Designing a nanobody against a bacterial DUF192 protein

The target is a bacterial protein containing a DUF192 domain. Its sequence is: MIQQPLKSVKIYLESNPAFRITAGLCQTFSTRLLGFVFKNTLDADYGLFFPGTTSSIVNSAIHMFFVNFNLAVFWLDENYSVVDKVLAQRWHPFYAPSKPARHILELHESRLADISIGDRLIISNEK

The binder is a nanobody, numbered sequentially along its chain, which starts as: QVQLQESGGGLVQAGGSLRLSCAASGNSYDIYFMGWYRQAPGKEREFVAAISYGGITKYADSVKGRFTISRDNAKNTVYLQMNSLKPEDTAVYYCASPAKGYWGQGTQVTVSS

A model of the two together, with the target as the first chain:
């Protein structure tokens, strides 16, 4: 498995500006396929962001193959509003949103309660 | 589109062996990881084994040492060799991949005592 540094973005909650996450961008074939596959640790301040080009239920499904920890998963519409969320269990093969989604955010499991359905996220390319 | 088709199930006595196959079609993303899951009556589906395109494997503790997952990338087919079968292994076995949440149709394995 080849690991390379990801470009990162800052993610804020519109409703709580003190919420701040650094997320790696998964926008290539390999980074979208792998995500957290084979990772040993995950900081509560770090995540992965999967930008998309179309809104879909099926194309927004995520997989958990070889992911060794649970993930808080958030599905976002084209305006970065949360349309669904789940605590994705390790060992379960895949999850999909209940509504069409464009973007996906994967965070430490402790973050599931920090972001609610309907919240809007702000994505910044600044470091 | 991914398509998954399991075969190789059947009735076998405890201590016996079966080999399951899962023929898959799809792009590299859809078939890069493949796995076997099983569901006994009244229970939720549970993980059995998984394999990456490059041959990295993972097993549930309950089957480690008895089951072997392998793949033939030229045929896009994944196999589950099940040895030393126990009545507790009785279940419908499903093939799964990352592809958009699709399960295979399942194949019944019944282990008699």
């Amino acid at each position: 498995m080849i690991q390379q540094p990801l470009k990162s973005v800052k993610i804020y909650l519109e409703s709580n500006p003190a919420f701040r996450i650094t997320a790696g961008l998964c926008q290539t074939f390999s980074t979208r396929l792998l995500g957290f596959v084979f990772k040993n640790t995950l900081d509560a301040d770090y995540g992965l962001f999967f930008p998309g080009t179309t809104s879909s239920i099926v194309n927004s499904a995520i997989h958990m193959f070889f992911v060794n920890f649970n993930l808080a998963v958030f599905w976002l519409d084209e305006n970065y509003s949360v349309v669904d969320k789940v605590l994705a269990q390790r060992w379960h093969p895949f999850y999909a949103p209940s509504k069409p989604a464009r973007h996906i955010l994967e965070l430490h499991e402790s973050r599931l309660a920090d972001i609610s359905i309907g919240d809007r996220l702000i994505i910044s390319n600044e470091k | 589109q991914v398509q998954l088709q399991e075969s190789g199930g059947g009735l076998v006595q405890a201590g016996g062996s079966l080999r399951l196959s899962c023929a898959a079609s799809g792009n590299s993303y859809d078939i890069y990881f493949m796995g076997w899951y099983r569901q006994a009556p009244g229970k939720e589906r549970e993980f059995v084994a998984a394999i990456s395109y490059g041959g990295i494997t993972k097993y549930a503790d309950s089957v480690k040492g008895r089951f072997t997952i392998s793949r033939d990338n030229a045929k896009n087919t994944v196999y589950l060799q099940m040895n030393s079968l126990k009545p507790e292994d009785t279940a419908v076995y499903y093939c799964a991949s990352p592809a958009k949440g699709y399960w295979g149709q399942g194949t019944q394995v019944t282990v008699s005592s």

The site on the target combines helical residues, including Phe29, Leu33 and Val58, with loop residues such as Phe38, His63, Phe65, Phe66, Trp91, Pro93 and Phe94. All structures and binding effects described here are predicted, not measured. Every mutation is in the binder, and each step is compared with the current lead, the best design up to that point.

What follows from asparagine in place of Ile56, arginine in place of Lys58 and proline in place of Lys100? In CDR2, Ile56 rests against target Phe38, while Lys58 lies on target Phe66 and Trp91 and hydrogen-bonds to Asn68. In CDR3, Lys100 meets target Val58. The combination is expected to enhance affinity greatly and becomes the current lead. Asn56 adds target Phe66, Arg58 keeps the lysine's partners, and Pro100 adds target Ala61 and Phe94. Proline may suit this nonpolar patch and stiffen the loop, though no mutation can be credited alone.

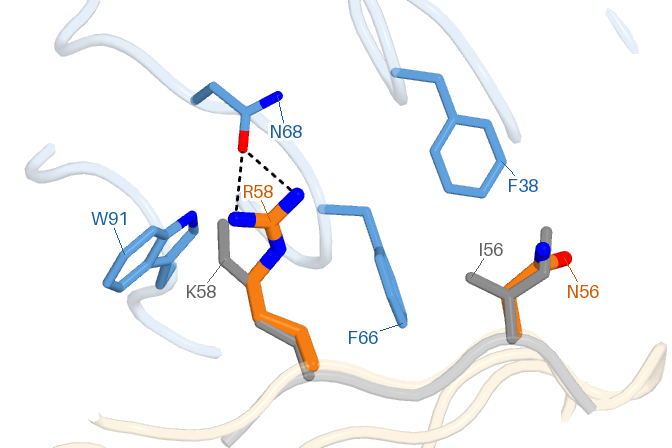
Arginine in place of Lys58 and asparagine in place of Ile56, with old side chains gray, new ones orange, and target Phe38, Phe66, Asn68 and Trp91 blue. In every panel, a dashed line is a polar contact in that particular model; only those that persist from model to model count as bonds in the text.

How does the lead respond to leucine in place of Tyr32, asparagine in place of Arg58 and glycine in place of Ala99? Tyr32 in CDR1 contacts target Leu33, Arg58 spans target Phe66, Trp91 and Asn68, and Ala99 grazes target Phe94. The modelled interface deteriorates sharply, leaving no reliable binding arrangement. Asparagine may be too short to lie across the target's rings.

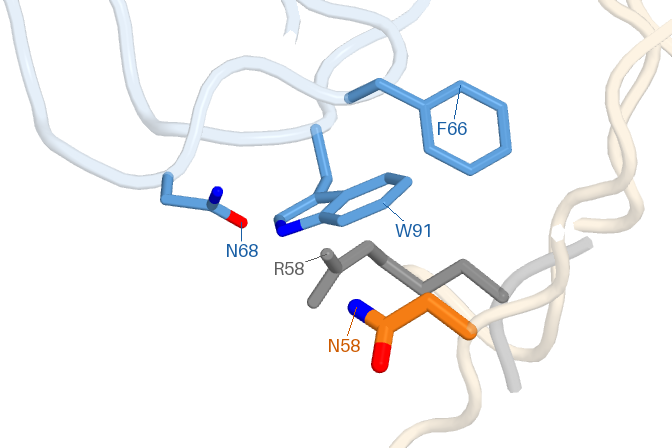
Asparagine in place of Arg58, beside target Phe66, Asn68 and Trp91.

What about glutamate in place of Pro100 and lysine in place of Gly101? The proline sits against target Val58, Ala61 and Phe94, and the glycine brushes Phe94. This pair is expected to reduce affinity greatly, and the binder cannot be placed with confidence. Burying charges beside a nonpolar patch may be costly, as may losing glycine's backbone freedom.

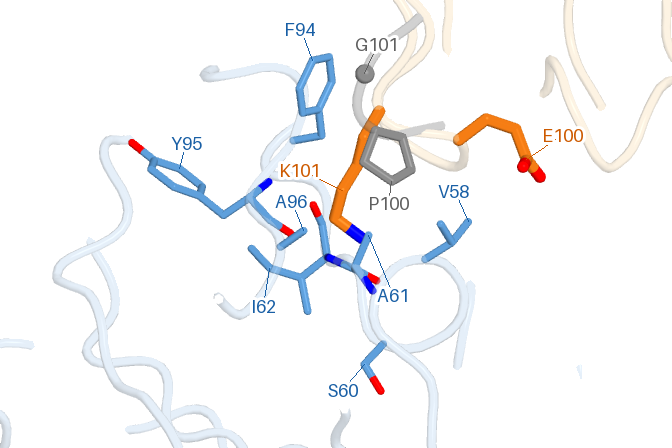
Glutamate in place of Pro100 and lysine in place of Gly101, near target Val58, Ala61 and Phe94.

Suppose lysine goes in place of Arg58 and arginine in place of Pro100: what then? Arg58 engages target Phe66, Trp91 and Asn68, and Pro100 the patch around target Val58. The modelled interface deteriorates severely, with no dependable docking. Since the starting design docks with Lys58, Arg100 is the likelier cause, although charge alone cannot explain it, because that design also has Lys100.

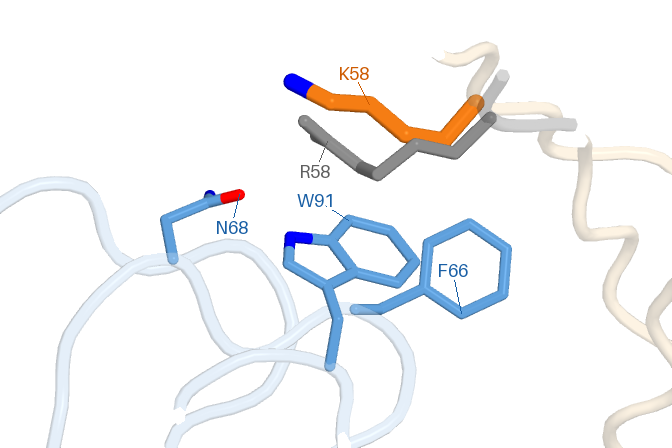
Lysine in place of Arg58, with target Phe66, Asn68 and Trp91.

What comes of leucine in place of Gly35, valine in place of Ala96 and glutamate in place of Pro100? Gly35 just reaches target Phe65, the binder's Ala96 meets target Pro93, and Pro100 covers target Val58, Ala61 and Phe94. The step is expected to reduce affinity steeply, and no credible complex emerges. Larger side chains may crowd the target's loops, though Glu100 could also be responsible.

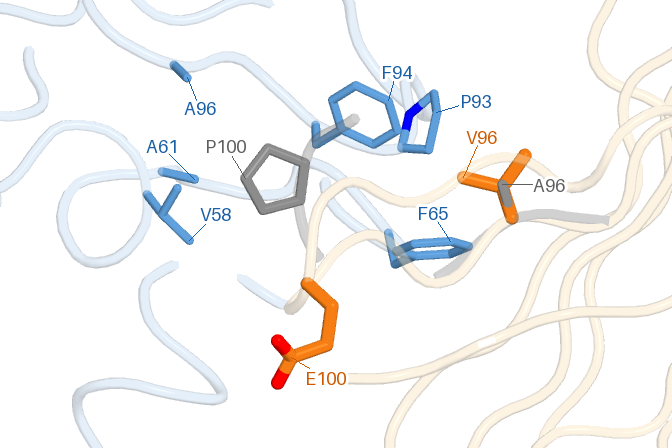
Glutamate in place of Pro100 and valine in place of Ala96, near target Val58, Phe65, Pro93 and Phe94.

How do tyrosine in place of Phe33, tyrosine in place of Arg58 and glycine in place of Pro100 fare? The binder's Phe33 nestles among target Leu33, Val37, His63, Phe65 and Phe66, with Arg58 by target Trp91 and Pro100 by target Val58. The modelled interface deteriorates badly, and the binder's position becomes uncertain. Tyr33 may bury an unpaired hydroxyl, while Gly100 may loosen CDR3.

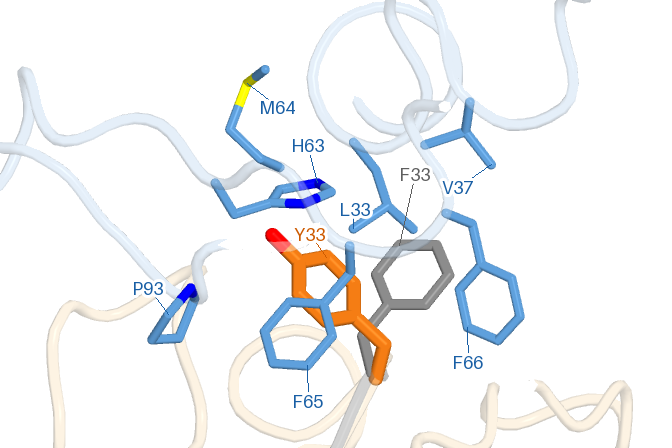
Tyrosine in place of Phe33, among target Leu33, Val37, His63, Phe65 and Phe66.

What is the effect of tryptophan in place of Tyr32 and lysine in place of Arg58? Tyr32 leans on target Leu33, while Arg58 lies on target Phe66 and Trp91 and hydrogen-bonds to Asn68. The pair is expected to enhance affinity, making this the current lead, with Asn56 and Pro100 retained. Trp32 still meets target Leu33, perhaps covering it better with its larger ring system. Lys58 keeps both aromatic partners without the hydrogen bond, and the binder's Ser52 now reaches target Phe66. Either mutation could drive the gain, but lysine's success here strengthens the earlier suspicion of Arg100.

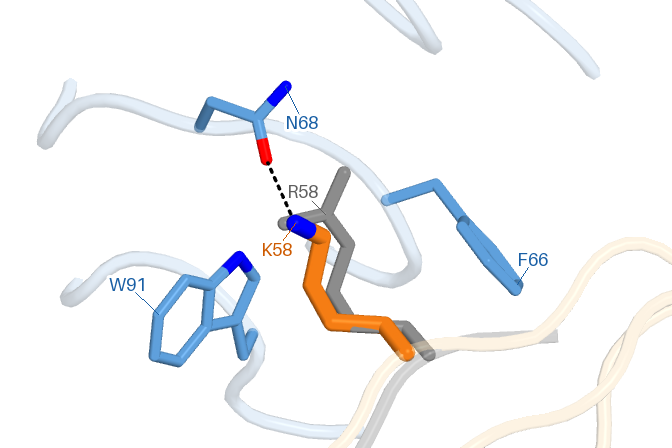
Lysine in place of Arg58, alongside target Phe66, Asn68 and Trp91.

What happens with isoleucine in place of Tyr29 and leucine in place of Phe33? Tyr29 in CDR1 rests on target Phe29 and Leu33, and Phe33 sits between target Leu33 and the loop carrying Phe65. The modelled interface deteriorates greatly, yielding no trustworthy arrangement. Both replacements are hydrophobic, so ring size and flatness may matter at one or both positions.

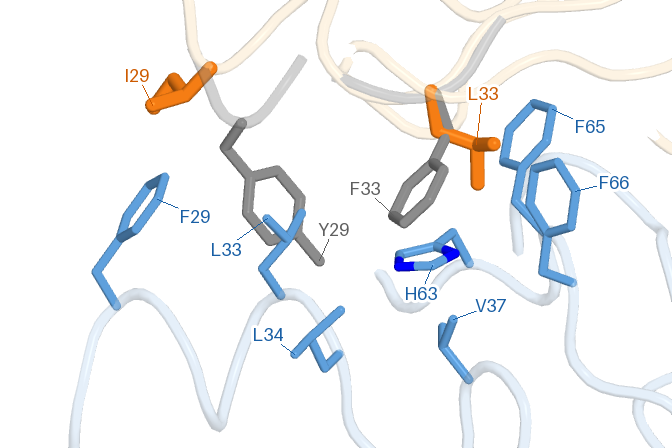
Leucine in place of Phe33 and isoleucine in place of Tyr29, with target Phe29, Leu33, Phe65 and Phe66.

Where do glycine in place of Tyr29, phenylalanine in place of Met34 and leucine in place of Gly35 take the design? Tyr29 contacts target Phe29 and Leu33, while the other two only skim target Phe65. They are expected to reduce affinity sharply, and docking is unresolved. Gly29 offers no side chain, and Phe34 could disturb the nanobody's core, into which this position usually points.

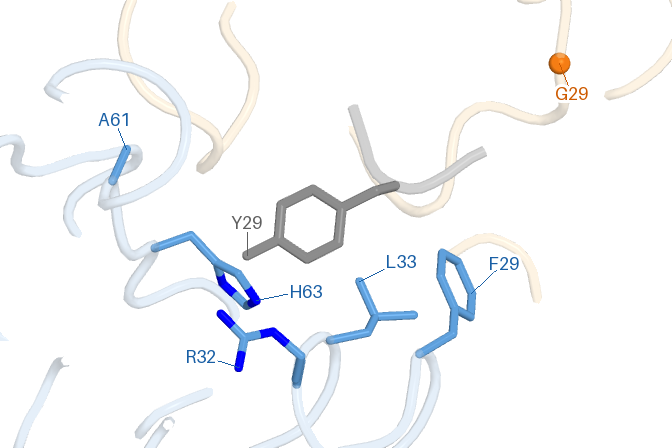
Glycine in place of Tyr29, near target Phe29, Arg32 and Leu33.

What results from aspartate in place of Tyr29, tyrosine in place of Phe33 and tryptophan in place of Gly35? Tyr29 and Phe33 share target Leu33, and Gly35 lies at the edge of target Phe65. The modelled interface deteriorates heavily, with no convincing fit. Added polarity on a greasy surface and added bulk beside target Phe65 are both plausible causes.

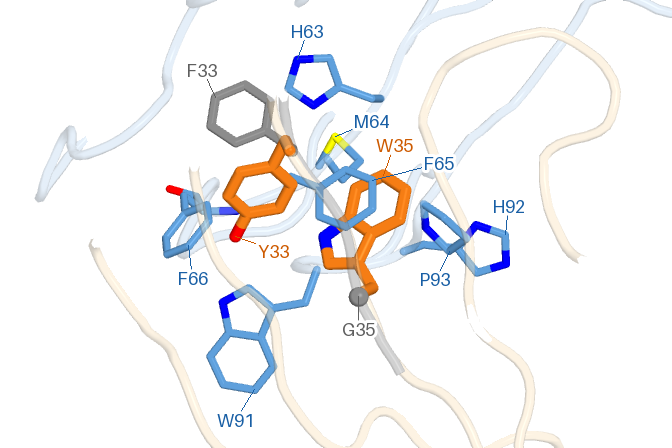
Tyrosine in place of Phe33 and tryptophan in place of Gly35, near target His63, Phe65, Phe66 and Pro93.

How about methionine in place of Ser28, tryptophan in place of Phe33 and valine in place of Pro100? Ser28 grazes target Phe29, Phe33 adjoins target His63, Phe65 and Phe66, and Pro100 meets target Val58, Ala61 and Phe94. This set is expected to reduce affinity greatly and gives no reliable complex. Tryptophan may be too large for the space, and valine lacks proline's backbone constraint.

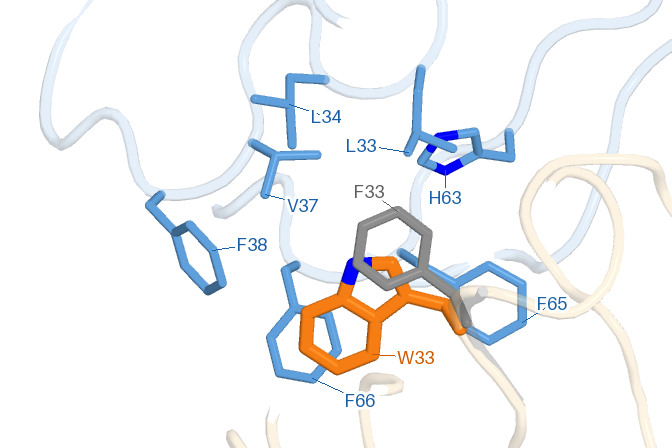
Tryptophan in place of Phe33, among target Leu33, Val37, His63, Phe65 and Phe66.

What do isoleucine in place of Asn56 and glycine in place of Pro98 do? Asn56 contacts target Phe38 and Phe66, and Pro98 in CDR3 presses against target His63 and Phe65. The modelled interface deteriorates substantially, although the binder still docks. Ile56 keeps only target Phe38, Gly98 makes just glancing contacts, and Pro100 loses target Phe94. That knock-on loss suggests Pro98 helps shape the loop.

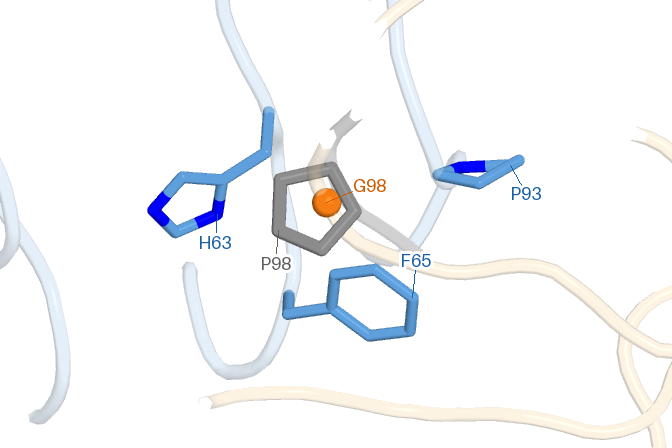
Glycine in place of Pro98, beside target His63, Phe65 and Pro93.

How does the design take serine in place of Thr57, histidine in place of Pro98 and valine in place of Ala99? Thr57 brushes target Phe66, Pro98 meets target His63 and Phe65, and Ala99 brushes target Phe94. The step is expected to reduce affinity by a wide margin. Ser57 and Val99 stay peripheral, while His98 keeps the proline's partners and adds target Leu33. Binder Phe33 and Tyr37 gain target Phe38 and Phe65, respectively, but binder Ala50, Asn56 and Ala96 lose target Phe65, Phe66 and Pro93. The binder may be seated differently, though this mixed exchange does not explain so large a drop.

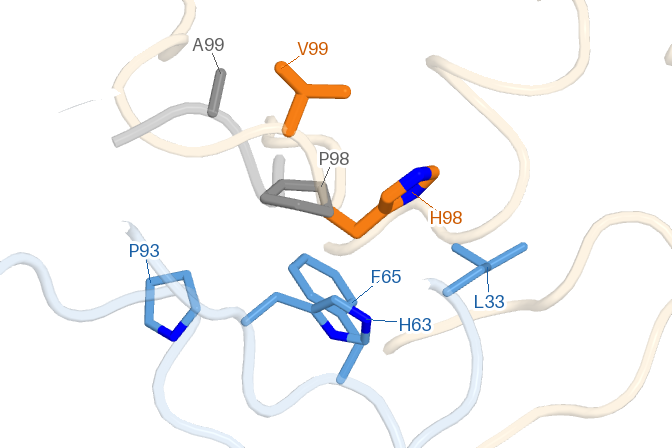
Histidine in place of Pro98 and valine in place of Ala99, with target Leu33, His63, Phe65 and Pro93.

What follows asparagine in place of Ser28, histidine in place of Tyr29 and isoleucine in place of Ser97? Ser28 skims target Phe29, Tyr29 lies on target Phe29 and Leu33, and Ser97 grazes target Phe65, Pro93 and Phe94. The modelled interface deteriorates severely, and no placement is dependable. Histidine may cover the helix less well, or Ile97 may crowd CDR3.

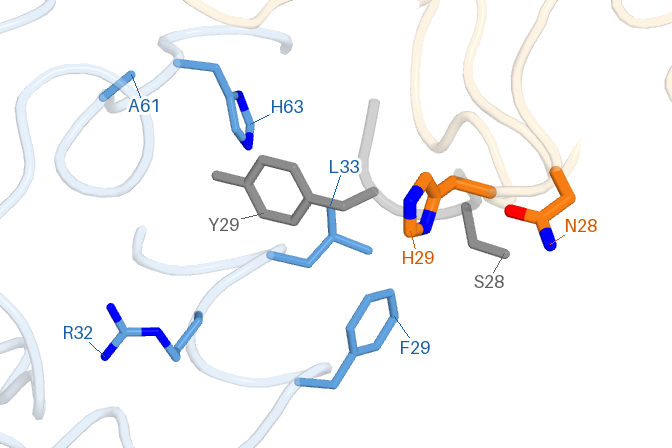
Histidine in place of Tyr29 and asparagine in place of Ser28, near target Phe29, Arg32 and Leu33.

What if phenylalanine goes in place of Trp32, glutamine in place of Phe33 and leucine in place of Ser52? Trp32 meets target Leu33, Phe33 sits by target Val37, Phe65 and Phe66, and Ser52 also touches Phe66. These mutations are expected to reduce affinity steeply, with docking left uncertain. A polar amide among nonpolar neighbours is a likely contributor.

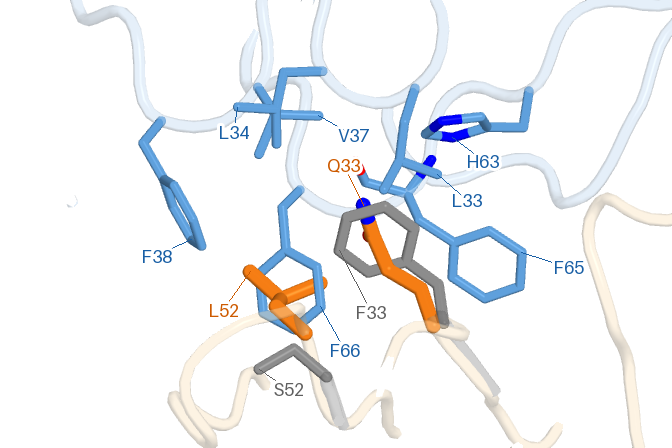
Glutamine in place of Phe33 and leucine in place of Ser52, with target Leu33, Val37, Phe65 and Phe66.

What changes with tyrosine in place of Ile31, tyrosine in place of Trp32 and aspartate in place of Pro98? Ile31 has no consistent target partner, Trp32 contacts target Leu33, and Pro98 contacts target His63 and Phe65. The modelled interface deteriorates greatly. Tyr31 remains unengaged and Asp98 keeps the proline's partners. Tyr32 touches target Phe29 and Leu33, but binder Tyr29 loses both, and Pro100 loses target Phe94. Both loops appear to shift, and a charge against target Phe65 is probably unfavorable.

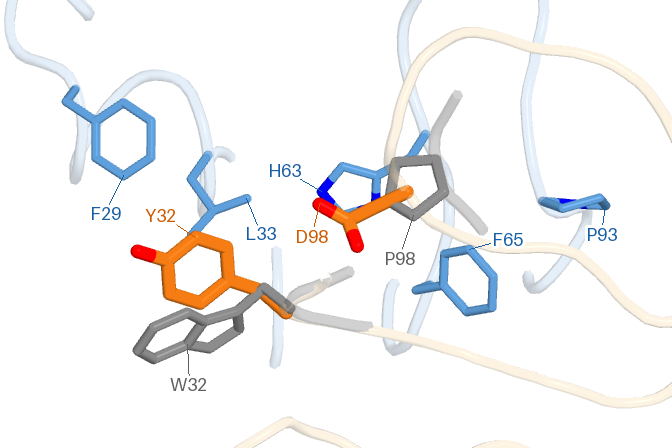
Aspartate in place of Pro98 and tyrosine in place of Trp32, with target Phe29, Leu33, His63 and Phe65.

How do methionine in place of Ser28, methionine in place of Phe33 and phenylalanine in place of Ser97 perform? The serines lightly touch target Phe29 and Phe65, respectively, while Phe33 bridges target Leu33 and Phe66. The trio is expected to reduce affinity heavily, and no credible arrangement is found. Flexible methionine may substitute poorly for a rigid ring, and Phe97 may lack room.

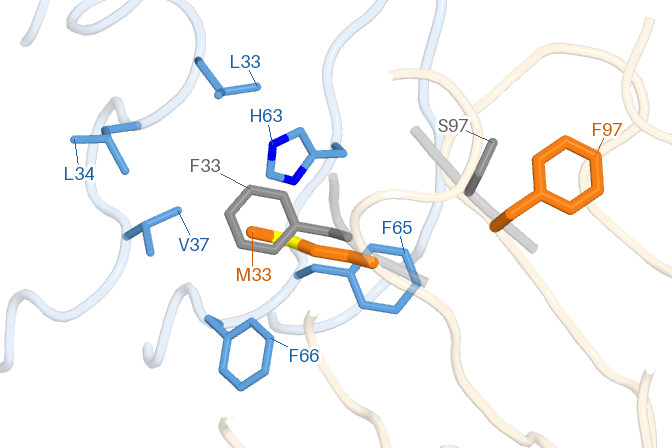
Methionine in place of Phe33 and phenylalanine in place of Ser97, near target Leu33, His63, Phe65 and Phe66.

What comes of leucine in place of Trp32, tyrosine in place of Thr57 and isoleucine in place of Gly101? Trp32 rests on target Leu33, while Thr57 and Gly101 skim target Phe66 and Phe94, respectively. The modelled interface deteriorates sharply, leaving the binder without a reliable position. Leu32 offers less surface, and branched Ile101 may strain CDR3.

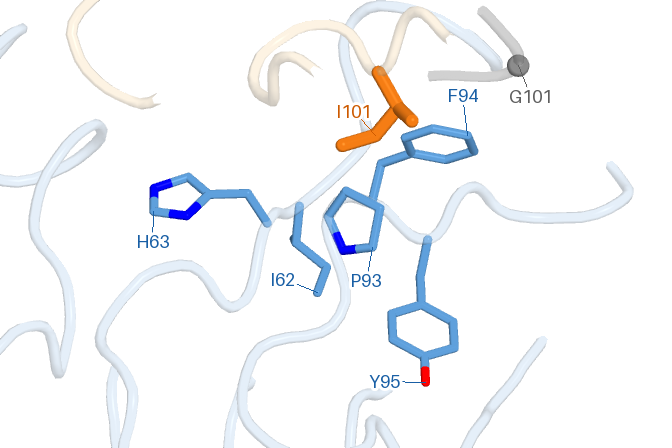
Isoleucine in place of Gly101, near target His63, Pro93 and Phe94.

What is the effect of alanine in place of Phe33, tyrosine in place of Met34 and leucine in place of Asn56? Phe33 sits among target Leu33, Val37, His63, Phe65 and Phe66, Met34 grazes Phe65, and Asn56 meets target Phe38 and Phe66. The step is expected to reduce affinity greatly, and no convincing complex forms. Alanine probably leaves a gap, though the other mutations may contribute.

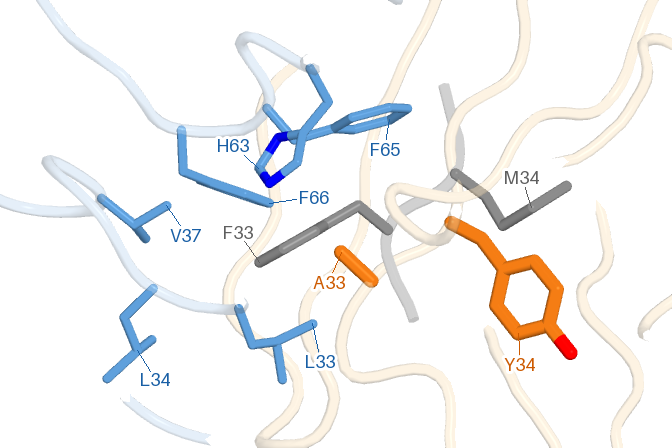
Alanine in place of Phe33 and tyrosine in place of Met34, with target Leu33, Val37, His63, Phe65 and Phe66.

The best design overall comes from the seventh step and differs from the start by Trp32, Asn56 and Pro100. It is expected to enhance affinity greatly over the starting nanobody, although its modelled interface is only moderately confident. Its sequence is: QVQLQESGGGLVQAGGSLRLSCAASGNSYDIWFMGWYRQAPGKEREFVAAISYGGNTKYADSVKGRFTISRDNAKNTVYLQMNSLKPEDTAVYYCASPAPGYWGQGTQVTVSS

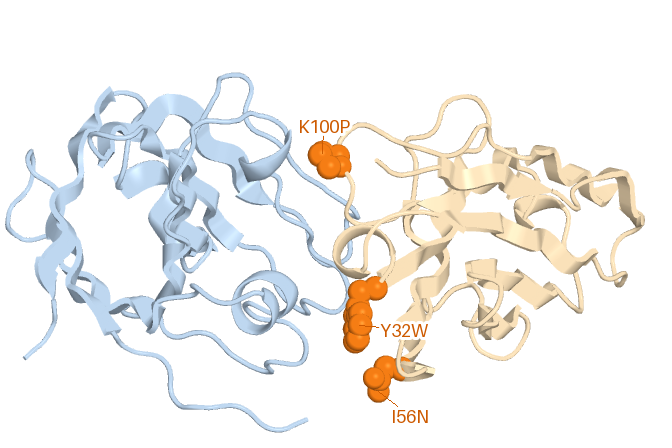
The whole final complex, with the target pale blue, the binder pale orange and side chains that differ from the start as orange spheres.

For this target, the predictions favor rings fitted against a largely nonpolar surface. In CDR1, they favor Tyr29 and Trp32 on the helix bearing target Leu33, and Phe33 between that helix and target His63, Phe65 and Phe66. In CDR3, they favor Pro98 against target His63 and Phe65, and Pro100 against target Val58, Ala61 and Phe94. In CDR2, they favor Asn56 by target Phe38 and Phe66, and a long lysine or arginine at position 58 across target Phe66 and Trp91, with the hydrogen bond to target Asn68 apparently dispensable. The unmutated framework residues Tyr37, Phe47 and Trp103 complete the interface along target Trp91, Pro93 and Phe94, with Tyr37 hydrogen-bonding to the Trp91 backbone.

The predictions argue against replacing the binder's Tyr29, Phe33 or either CDR3 proline, and against adding bulk at its Met34, Gly35, Ser97 or Gly101. Because mutations always come in groups here, these preferences are inferred from recurring patterns and are not established for any single position.